# Redesigning a nanobody against a bacterial tetratricopeptide repeat protein

The nanobody covers a mostly helical patch on its target, a bacterial tetratricopeptide repeat protein. The patch brings together hydrophobic side chains near the N-terminus, a glycine-rich helix end, a lysine from the middle of the chain, and a C-terminal helix bearing glutamates and a tryptophan.

The target sequence is: MNFEAFTNSLSQAVPSKELSVYLQSLWYDGKGDWNKAHTIIQDMEDETGSWIHAYLHRKEGDKWNANYWYTRASKSMPHYDLEQEWEEIVKALL

The starting nanobody, a VHH of 123 residues, is: QVQLVESGGGLVQAGGSLRLSCAASGRTSNISTMAWFRQAPGKEREFVAAVTRRRRTNYADSVKGRFTISRDNAKNTVFLQMNSLKPEDTAVYYCAAREKFGLAVEEEDFDYWGQGTQVTVSS

Here is the predicted structure of the unmutated complex.
């Protein structure tokens, strides 16, 4: 699945069952369902899970918690907008 | 506060085209997603199309291939180009906007709403 197909799928009611847990989280966030996105990823402690976790906390405005998770992902908080980061994470995982 | 004003509605024959515009004013720097919804008489308001600041789009299946959403970020204006119009496209079309990023299809996810513009497609 390429990025265009992933983005187009946001019009559907549920994500494809074949998407990774990371991509399912980003799918719900891309649809605008922050709570579902967070629930899916909240217990993932690896670098990828931490990156999505950080992004979600930056989106909600919790910059202290977001920075904690960016550090665990071996990253720093971006200066560019949330939509660009969402695209970056999705493309890295497709 | 953000105000949304639609224009471009009217009467058109089936197979024709219309272009709707929605201008946003006020505190517009925080707007991420703009969208069009429509409500036909006796029906619930339904999603038509959305576009993000980076111009990613999402369309209802009933309008894919016929409608094109676009936006001019410098003018804070969203457009809906409606081609190959059918009588079932007759509705009041509403502009909507939200501050947080997302290609939301649910009306509850939108923070600001216009007053609507009537589109009537005659057979």
């Amino acid at each position: 699945m390429n990025f265009e197909a992933f983005t187009n799928s946001l019009s559907q009611a549920v994500p494809s069952k074949e998407l990774s847990v990371y991509l399912q989280s980003l799918w719900y966030d891309g649809k605008g369902d922050w709570n579902k996105a967070h629930t899916i990823i909240q217990d993932m402690e690896d670098e990828t899970g931490s990156w999505i976790h950080a992004y979600l906390h930056r989106k909600e405005g919790d910059k202290w918690n977001a920075n904690y998770w960016y550090t665990r992902a071996s990253k720093s908080m971006p200066h560019y907008d949330l939509e660009q980061e969402w695209e970056e994470i999705v493309k890295a995982l497709l | 506060q953000v105000q949304l004003v639609e224009s471009g509605g009217g009467l058109v024959q089936a197979g024709g085209s219309l272009r709707l515009s929605c201008a946003a004013s006020g505190r517009t720097s925080n707007i991420s997603t703009m969208a069009w919804f429509r409500q036909a008489p006796g029906k619930e308001r339904e999603f038509v199309a959305a576009v993000t600041r980076r111009r990613r789009t999402n369309y209802a299946d009933s309008v894919k291939g016929r409608f094109t959403i676009s936006r001019d970020n410098a003018k804070n204006t969203v457009f809906l180009q409606m081609n190959s119009l059918k009588p079932e496209d007759t509705a009041v079309y509403y502009c909507a906007a939200r501050e947080k990023f997302g290609l939301a299809v649910e009306e509850e996810d939108f923070d600001y709403w216009g007053q609507g513009t009537q589109v009537t497609v005659s057979s």

Every structure and binding outcome here is computed, and none is measured. Residues are numbered sequentially along each chain, not by an antibody scheme.

At the start, the binder's CDR2 faces the acidic helix. Thr52 hydrogen-bonds to target Glu83, Arg54 forms a salt bridge with Glu87, and Arg56 pairs with both glutamates while resting on Phe3. In CDR3, Phe101 lies against target Glu83 and Trp86, and Leu103 touches Leu10 and makes a main-chain hydrogen bond with Gly30. Each variant is made from, and compared with, the best design so far, called the parent.

1. Consider G102H, in CDR3. Relative to the starting design, the predicted affinity is raised. The binder's glycine only grazes target Gly30 and Gly32, whereas the histidine settles against Lys31 and Gly32. Glycines leave the target's main chain exposed, and an imidazole plausibly covers some of it. Binder Leu103 also reaches target Trp86. The gain comes even though binder Asn58 leaves target Ser11, and the backbones of binder Arg54 and Ala104 lose their hydrogen bonds to Glu83 and Lys31, respectively. His102 is carried forward.

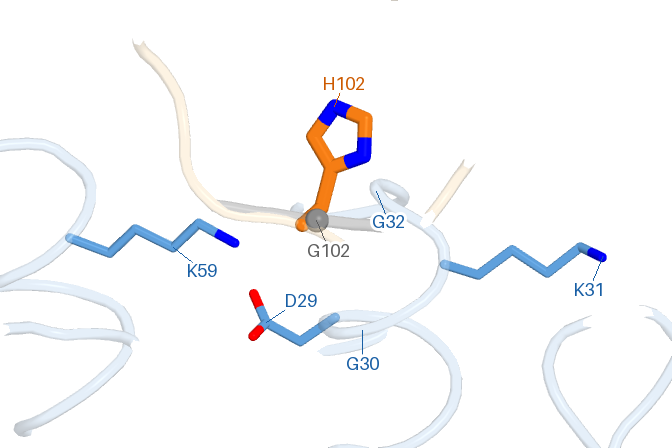
G102H beside target Gly30, Lys31 and Gly32, with the old side chain in gray, the new one in orange and target residues in blue. In every panel, a dashed line is a polar contact in that particular model; some don't hold up in repeat predictions, and the text doesn't count them.

2. With R54L introduced in CDR2, the computed affinity rises. The arginine lies across target Glu83 and Gln84 and hydrogen-bonds to Gln84. Leucine gives up that bond but keeps the packing, and the neighbouring binder Arg53 gains a salt bridge to target Asp81. The inference is that, even on an acidic helix, this position profits more from covering the side chains' methylene groups than from carrying a positive charge. Leu54 joins the parent.

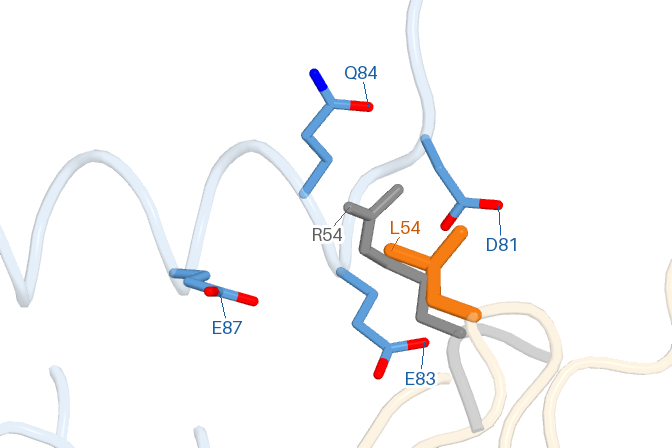
R54L with target Asp81, Glu83, Gln84 and Glu87.

3. L54V, R56S and L103Y together seem to diminish predicted affinity severely. In the parent, Leu54 covers target Glu83 and Gln84, Arg56 engages Phe3, Glu83 and Glu87, and Leu103 sits on Leu10 and Trp86. The variant cannot be placed reliably on the target, so there are no new contacts to read. Shortening two CDR2 side chains could cost both packing and salt bridges, but this variant cannot separate the three changes. The parent stays.

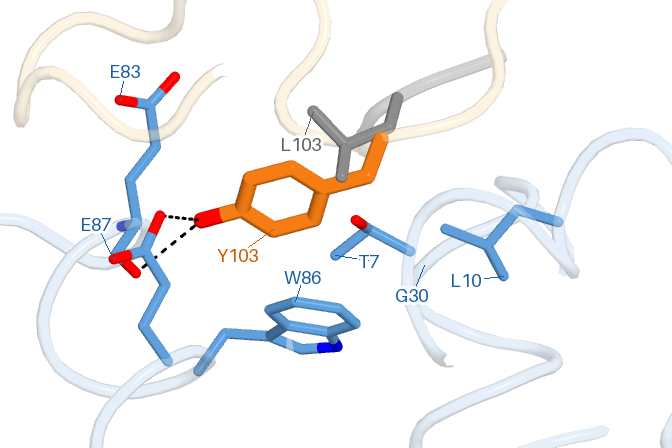
L103Y, one of this variant's changes, with target Leu10, Gly30, Glu83 and Trp86.

4. L103Y alone is, by prediction, a probable wash. Tyrosine keeps the leucine's contacts with target Leu10 and Trp86 and its main-chain bond to Gly30, and adds packing and a hydrogen bond with Glu83. Binder Phe101 picks up target Leu82, but binder Arg56 loses its salt bridge to Glu83, so gains and losses may cancel. The change is not kept. Its tolerance does suggest that the previous collapse involves the CDR2 changes.

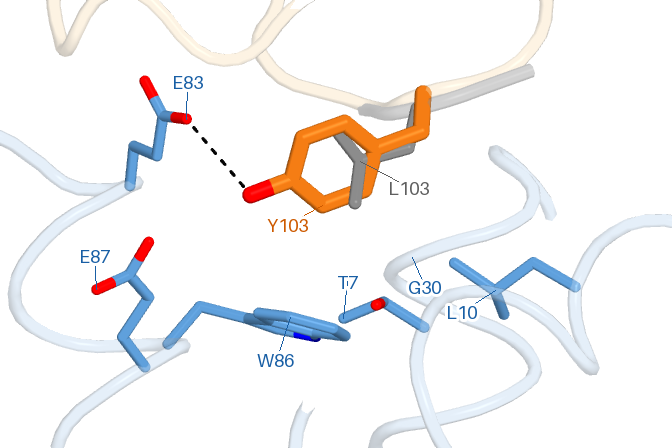
L103Y with target Leu10, Glu83, Trp86 and Glu87.

5. Consider N58F in CDR2 together with H102Y. Relative to the parent, the modelled affinity is sharply lowered. Binder position 58 has no lasting contact with the target as either residue. Tyr102 spreads over target Gly30 as well as Gly32, which the histidine already touches. Binder Phe101 and Leu103 gain target Leu82 and Thr7, respectively, while binder Arg56 loses its pairing with Glu83. These contacts do not account for so large a drop, and either change could be responsible. Neither is kept.

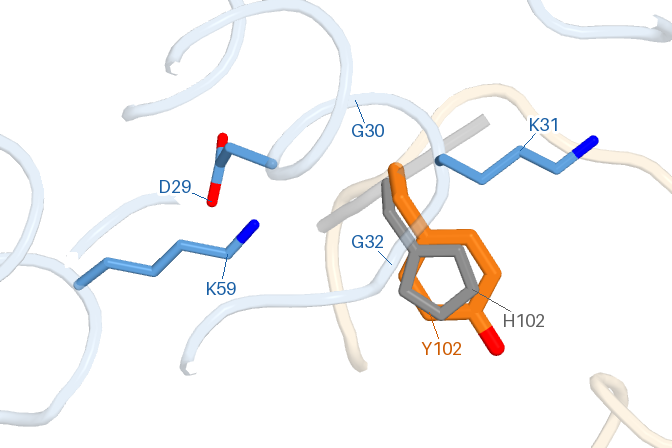
H102Y near target Asp29, Gly30, Lys31 and Gly32.

6. With H102Y and L103R introduced, the predicted affinity falls steeply. Tyr102 again adds target Gly30 to its Gly32 contact. Arg103 retains the leucine's interactions and also leans on target Thr7 and Gly30, and binder Ala104 gains a main-chain bond to Gly30. Binder Arg56, however, lets go of both target Phe3 and Glu83. A charge beside Leu10 and Trp86 may be costly, although Tyr102, shared with the previous variant, is also suspect. The parent is unchanged.

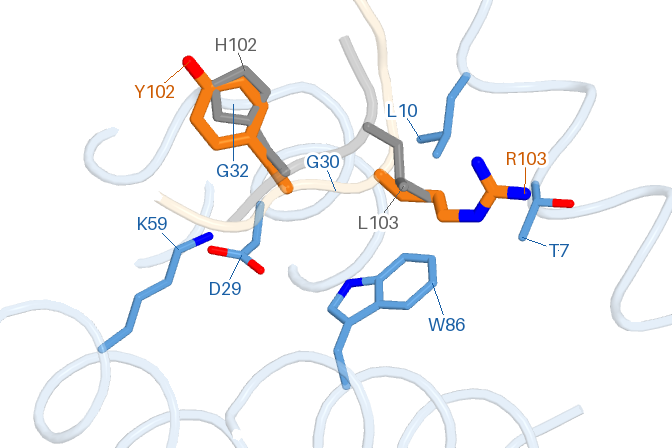
H102Y and L103R with target Thr7, Leu10, Gly30, Gly32 and Trp86.

7. R53K, K100E and L103Y together seem to enhance the computed affinity. Lys53 only brushes target Asp81 and Glu83, giving up the arginine's salt bridge to Asp81. Binder position 100 rests on target Lys59 before and after, but glutamate replaces a like charge with an opposite one, which may help although no salt bridge appears. Tyr103 keeps the leucine's contacts and hydrogen-bonds to target Glu83. As in variant 4, binder Phe101 gains Leu82 and binder Arg56 loses its bridge to Glu83. No single change can take the credit here, and all three are carried forward.

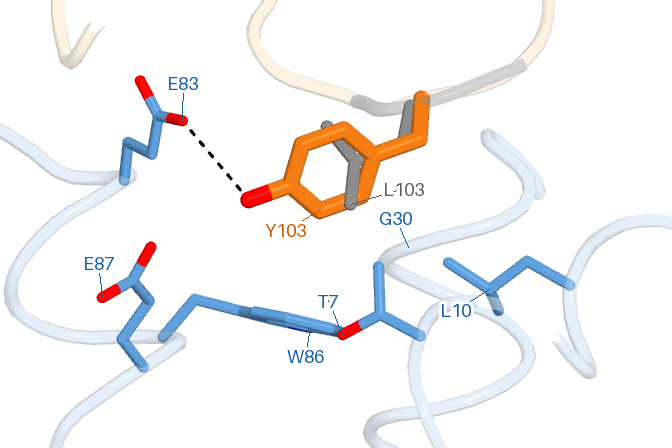
L103Y, one of this variant's changes, beside target Leu10, Gly30, Glu83 and Trp86.

8. Y103G is predicted to be a major impairment. The parent's tyrosine lies on target Leu10 and Trp86 and hydrogen-bonds to Glu83 and, through its backbone, Gly30. With glycine, no dependable binding mode emerges. Removing the side chain probably uncovers the hydrophobic patch and may also loosen CDR3. The parent keeps Tyr103.

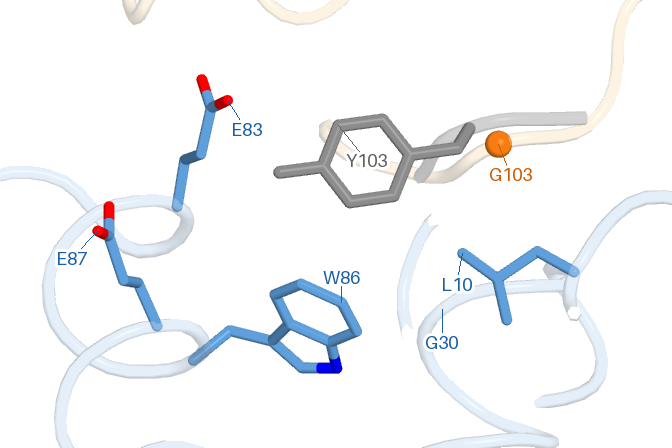
Y103G with target Leu10, Gly30, Glu83 and Trp86.

9. Consider Y103L, which restores the original residue. Relative to the parent, the expected affinity is lowered. Leucine holds on to target Leu10, Trp86 and the Gly30 backbone, and even adds Thr7, but it cannot hydrogen-bond to Glu83. Tyrosine therefore contributes in this parent, although the two residues are about level in variant 4. Its value apparently depends on the changes at binder positions 53 or 100. Tyr103 stays.

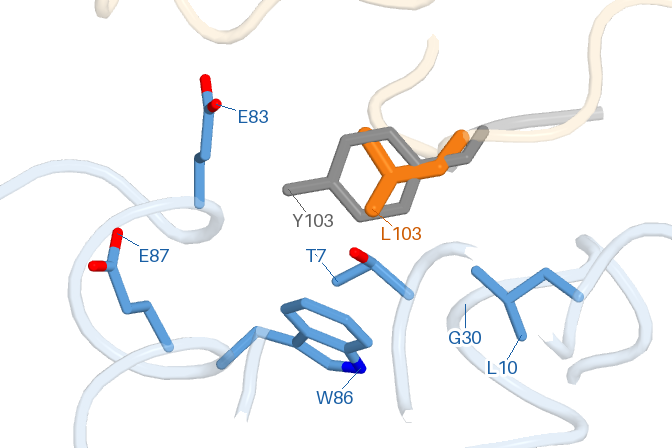
Y103L with target Thr7, Leu10, Glu83 and Trp86.

10. With T52Q introduced in CDR2, the modelled affinity falls. Threonine both touches target Glu83 and hydrogen-bonds to it, while glutamine keeps only the touch. An amide can donate hydrogen bonds too, so the likely trouble is geometry, with the longer side chain carrying its donor out of position. The change is dropped.

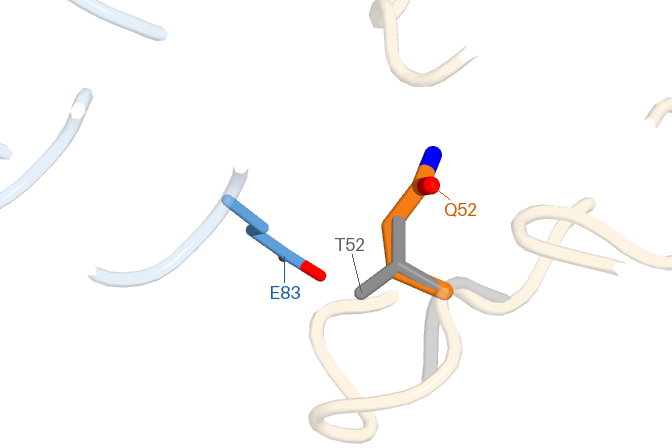
T52Q beside target Glu83.

11. H102F seems to diminish predicted affinity greatly. The parent's histidine rests on target Gly32, and phenylalanine extends over Gly30 and Lys31 as well, so broader contact again accompanies a poorer result. Exposed main chain at a helix end is polar, and it may accept a small polar ring better than a larger, greasier one. That reading also fits both Tyr102 variants, though only this one isolates the position. His102 stays.

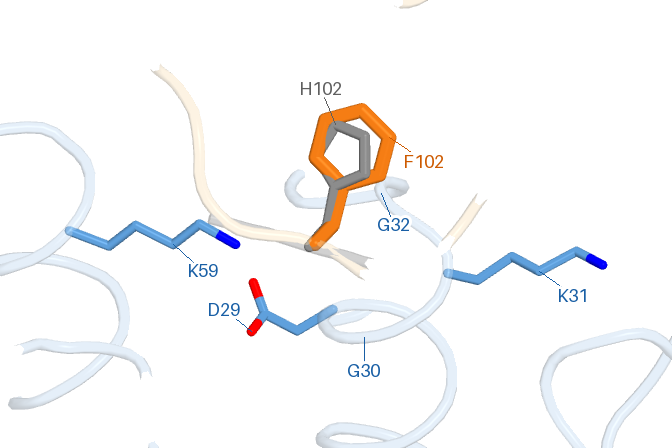
H102F near target Gly30, Lys31 and Gly32.

12. F101A, in CDR3, is computed to be a severe impairment. The phenyl ring nestles among target Leu82, Glu83 and Trp86, while the residue's backbone hydrogen-bonds to Lys59. The alanine variant finds no convincing position on the target. Since alanine could still offer the backbone bond, the missing ring is the likely cause, which marks Phe101 as a hydrophobic anchor. It is retained.

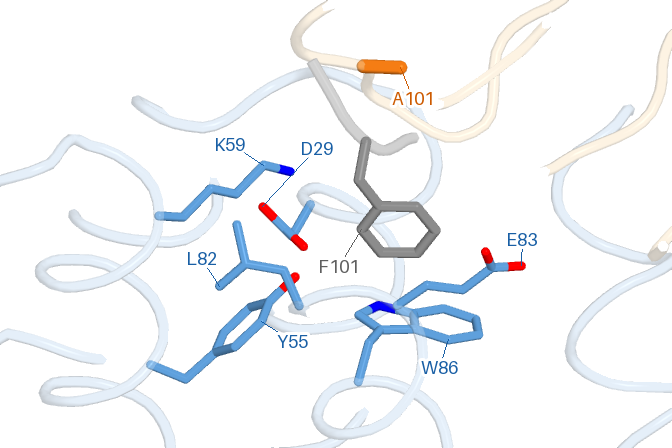
F101A, laid onto the parent's pose, with target Lys59, Leu82, Glu83 and Trp86.

13. Consider L54T. Relative to the parent, the predicted affinity is lowered. Here Leu54 covers target Glu83 and Gln84 and makes a backbone hydrogen bond to Glu83. Threonine still touches and hydrogen-bonds to Glu83 but no longer reaches Gln84, and added packing of binder Tyr103 against Glu83 does not compensate. A short polar side chain seems to cover too little of the helix. Leu54 stays.

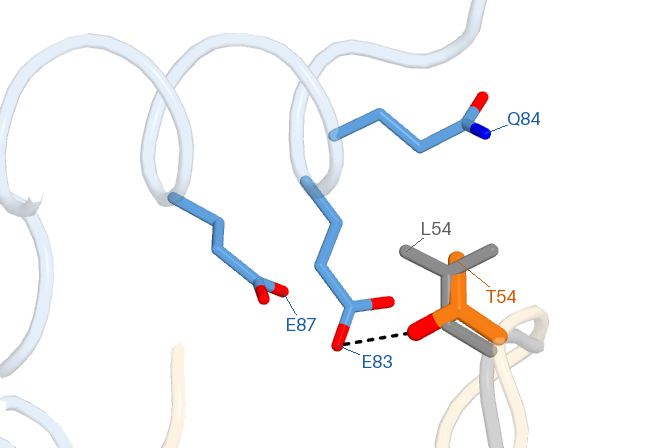
L54T with target Glu83, Gln84 and Glu87.

14. With T52V introduced, the computed affinity falls a long way. Valine is nearly the shape of threonine, with a methyl in place of the hydroxyl, yet the variant yields no trustworthy complex. That points to the hydrogen bond with target Glu83, more than the packing, as this position's contribution. Glutamine also loses the bond but fares less badly, perhaps because it remains polar beside the carboxylate. Thr52 is kept.

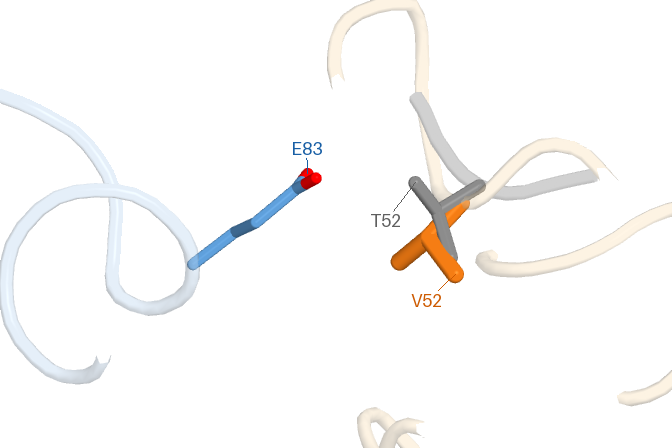
T52V beside target Glu83.

15. L54Y seems to diminish the modelled affinity drastically. Where leucine lies over target Glu83 and Gln84, the tyrosine variant has no reliable placement to inspect. A rigid ring may simply be too bulky there. Taken with arginine and threonine, this suggests a preference for a medium-sized aliphatic side chain. The parent stands.

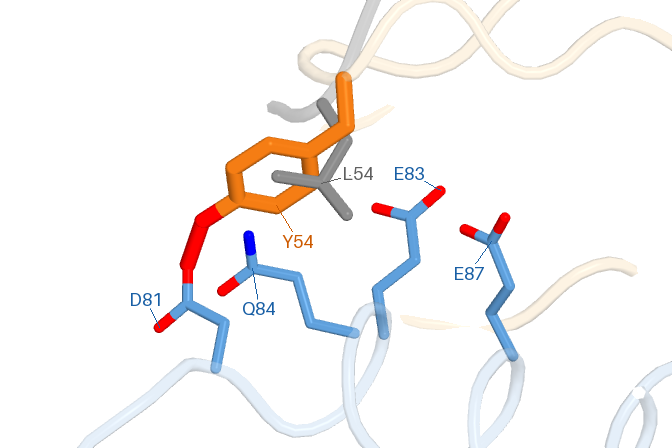
L54Y with target Asp81, Glu83, Gln84 and Glu87.

16. R55G in CDR2 with D109A in CDR3 is, by prediction, a probable improvement. Neither position makes a persistent contact with the target before or after, and the only contact gained is binder Tyr103 packing against target Glu83. The contacts therefore explain little. Glycine may ease the CDR2 turn, or alanine may alter how CDR3 sits, but the two changes are not tested apart. Both are carried forward.

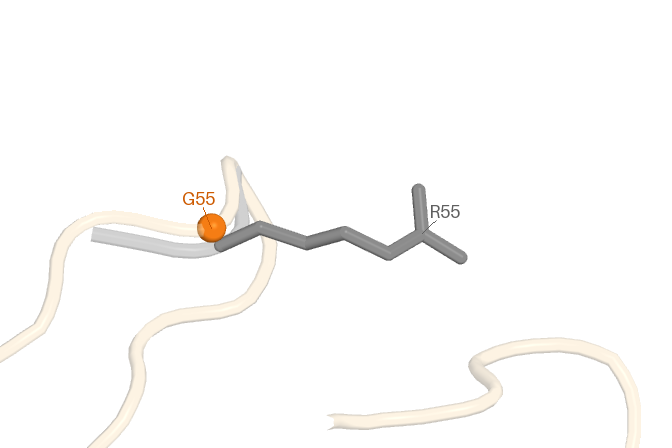
R55G, with no target residue close enough to be drawn.

17. Consider K53I, L54I and F101S together. Relative to the parent, the expected affinity is greatly lowered. In the parent, Lys53 skims target Asp81 and Glu83, Leu54 covers Glu83 and Gln84, and Phe101 sits among Leu82, Glu83 and Trp86. The variant gives no credible docking. Loss of the phenyl ring could be enough, judging by F101A, though the two β-branched isoleucines may add to the damage. None of the changes is kept.

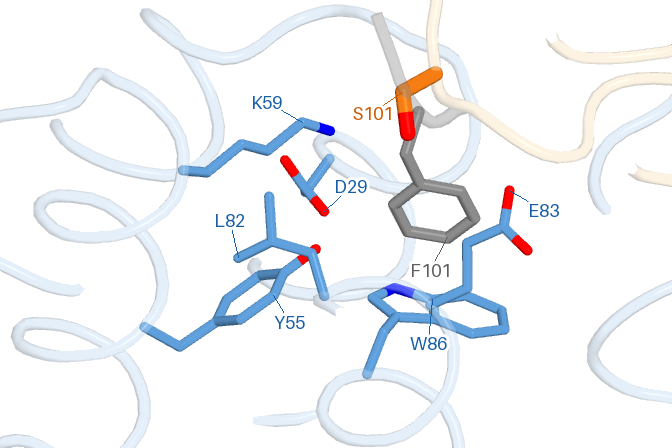
F101S with target Tyr55, Lys59, Leu82, Glu83 and Trp86.

The best design overall is variant 16, which carries R53K, R54L, R55G, K100E, G102H, L103Y and D109A. It is predicted to bind far better than the starting nanobody, and its interface is modelled with confidence.

Its sequence is: QVQLVESGGGLVQAGGSLRLSCAASGRTSNISTMAWFRQAPGKEREFVAAVTKLGRTNYADSVKGRFTISRDNAKNTVFLQMNSLKPEDTAVYYCAAREEFHYAVEEEAFDYWGQGTQVTVSS

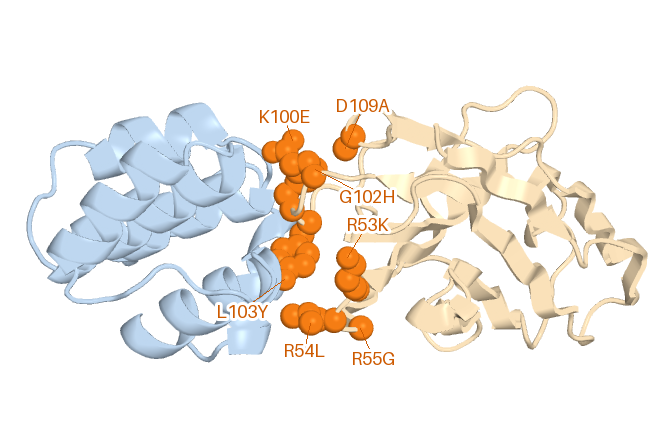
The whole final complex, with the target in pale blue, the binder in pale orange and the side chains that differ from the start as orange spheres.

The predictions favor a binder that surrounds target Glu83 with hydrogen bonds and packing while covering the hydrophobic surface of Leu10, Leu82 and Trp86. In CDR2, that means a short hydroxyl side chain at 52 and a leucine at 54. Arg56 holds target Phe3 and Glu87, although it is never changed alone and its bridge to Glu83 appears dispensable. In CDR3, they favor a phenyl ring at 101, a small polar ring at 102 and a large hydrophobic residue at 103, where tyrosine beats leucine once Lys53 and Glu100 are present. Those two residues, like Gly55 and Ala109, are supported only in combination.

The changes to avoid, by these predictions, are stripping the side chain from binder position 101 or 103, replacing the hydroxyl at 52, putting a charged, short polar or aromatic residue at 54, and placing phenylalanine, and probably tyrosine, at 102. On this surface, extra contact is a poor guide to predicted affinity unless the side chain's size and polarity suit the spot it covers.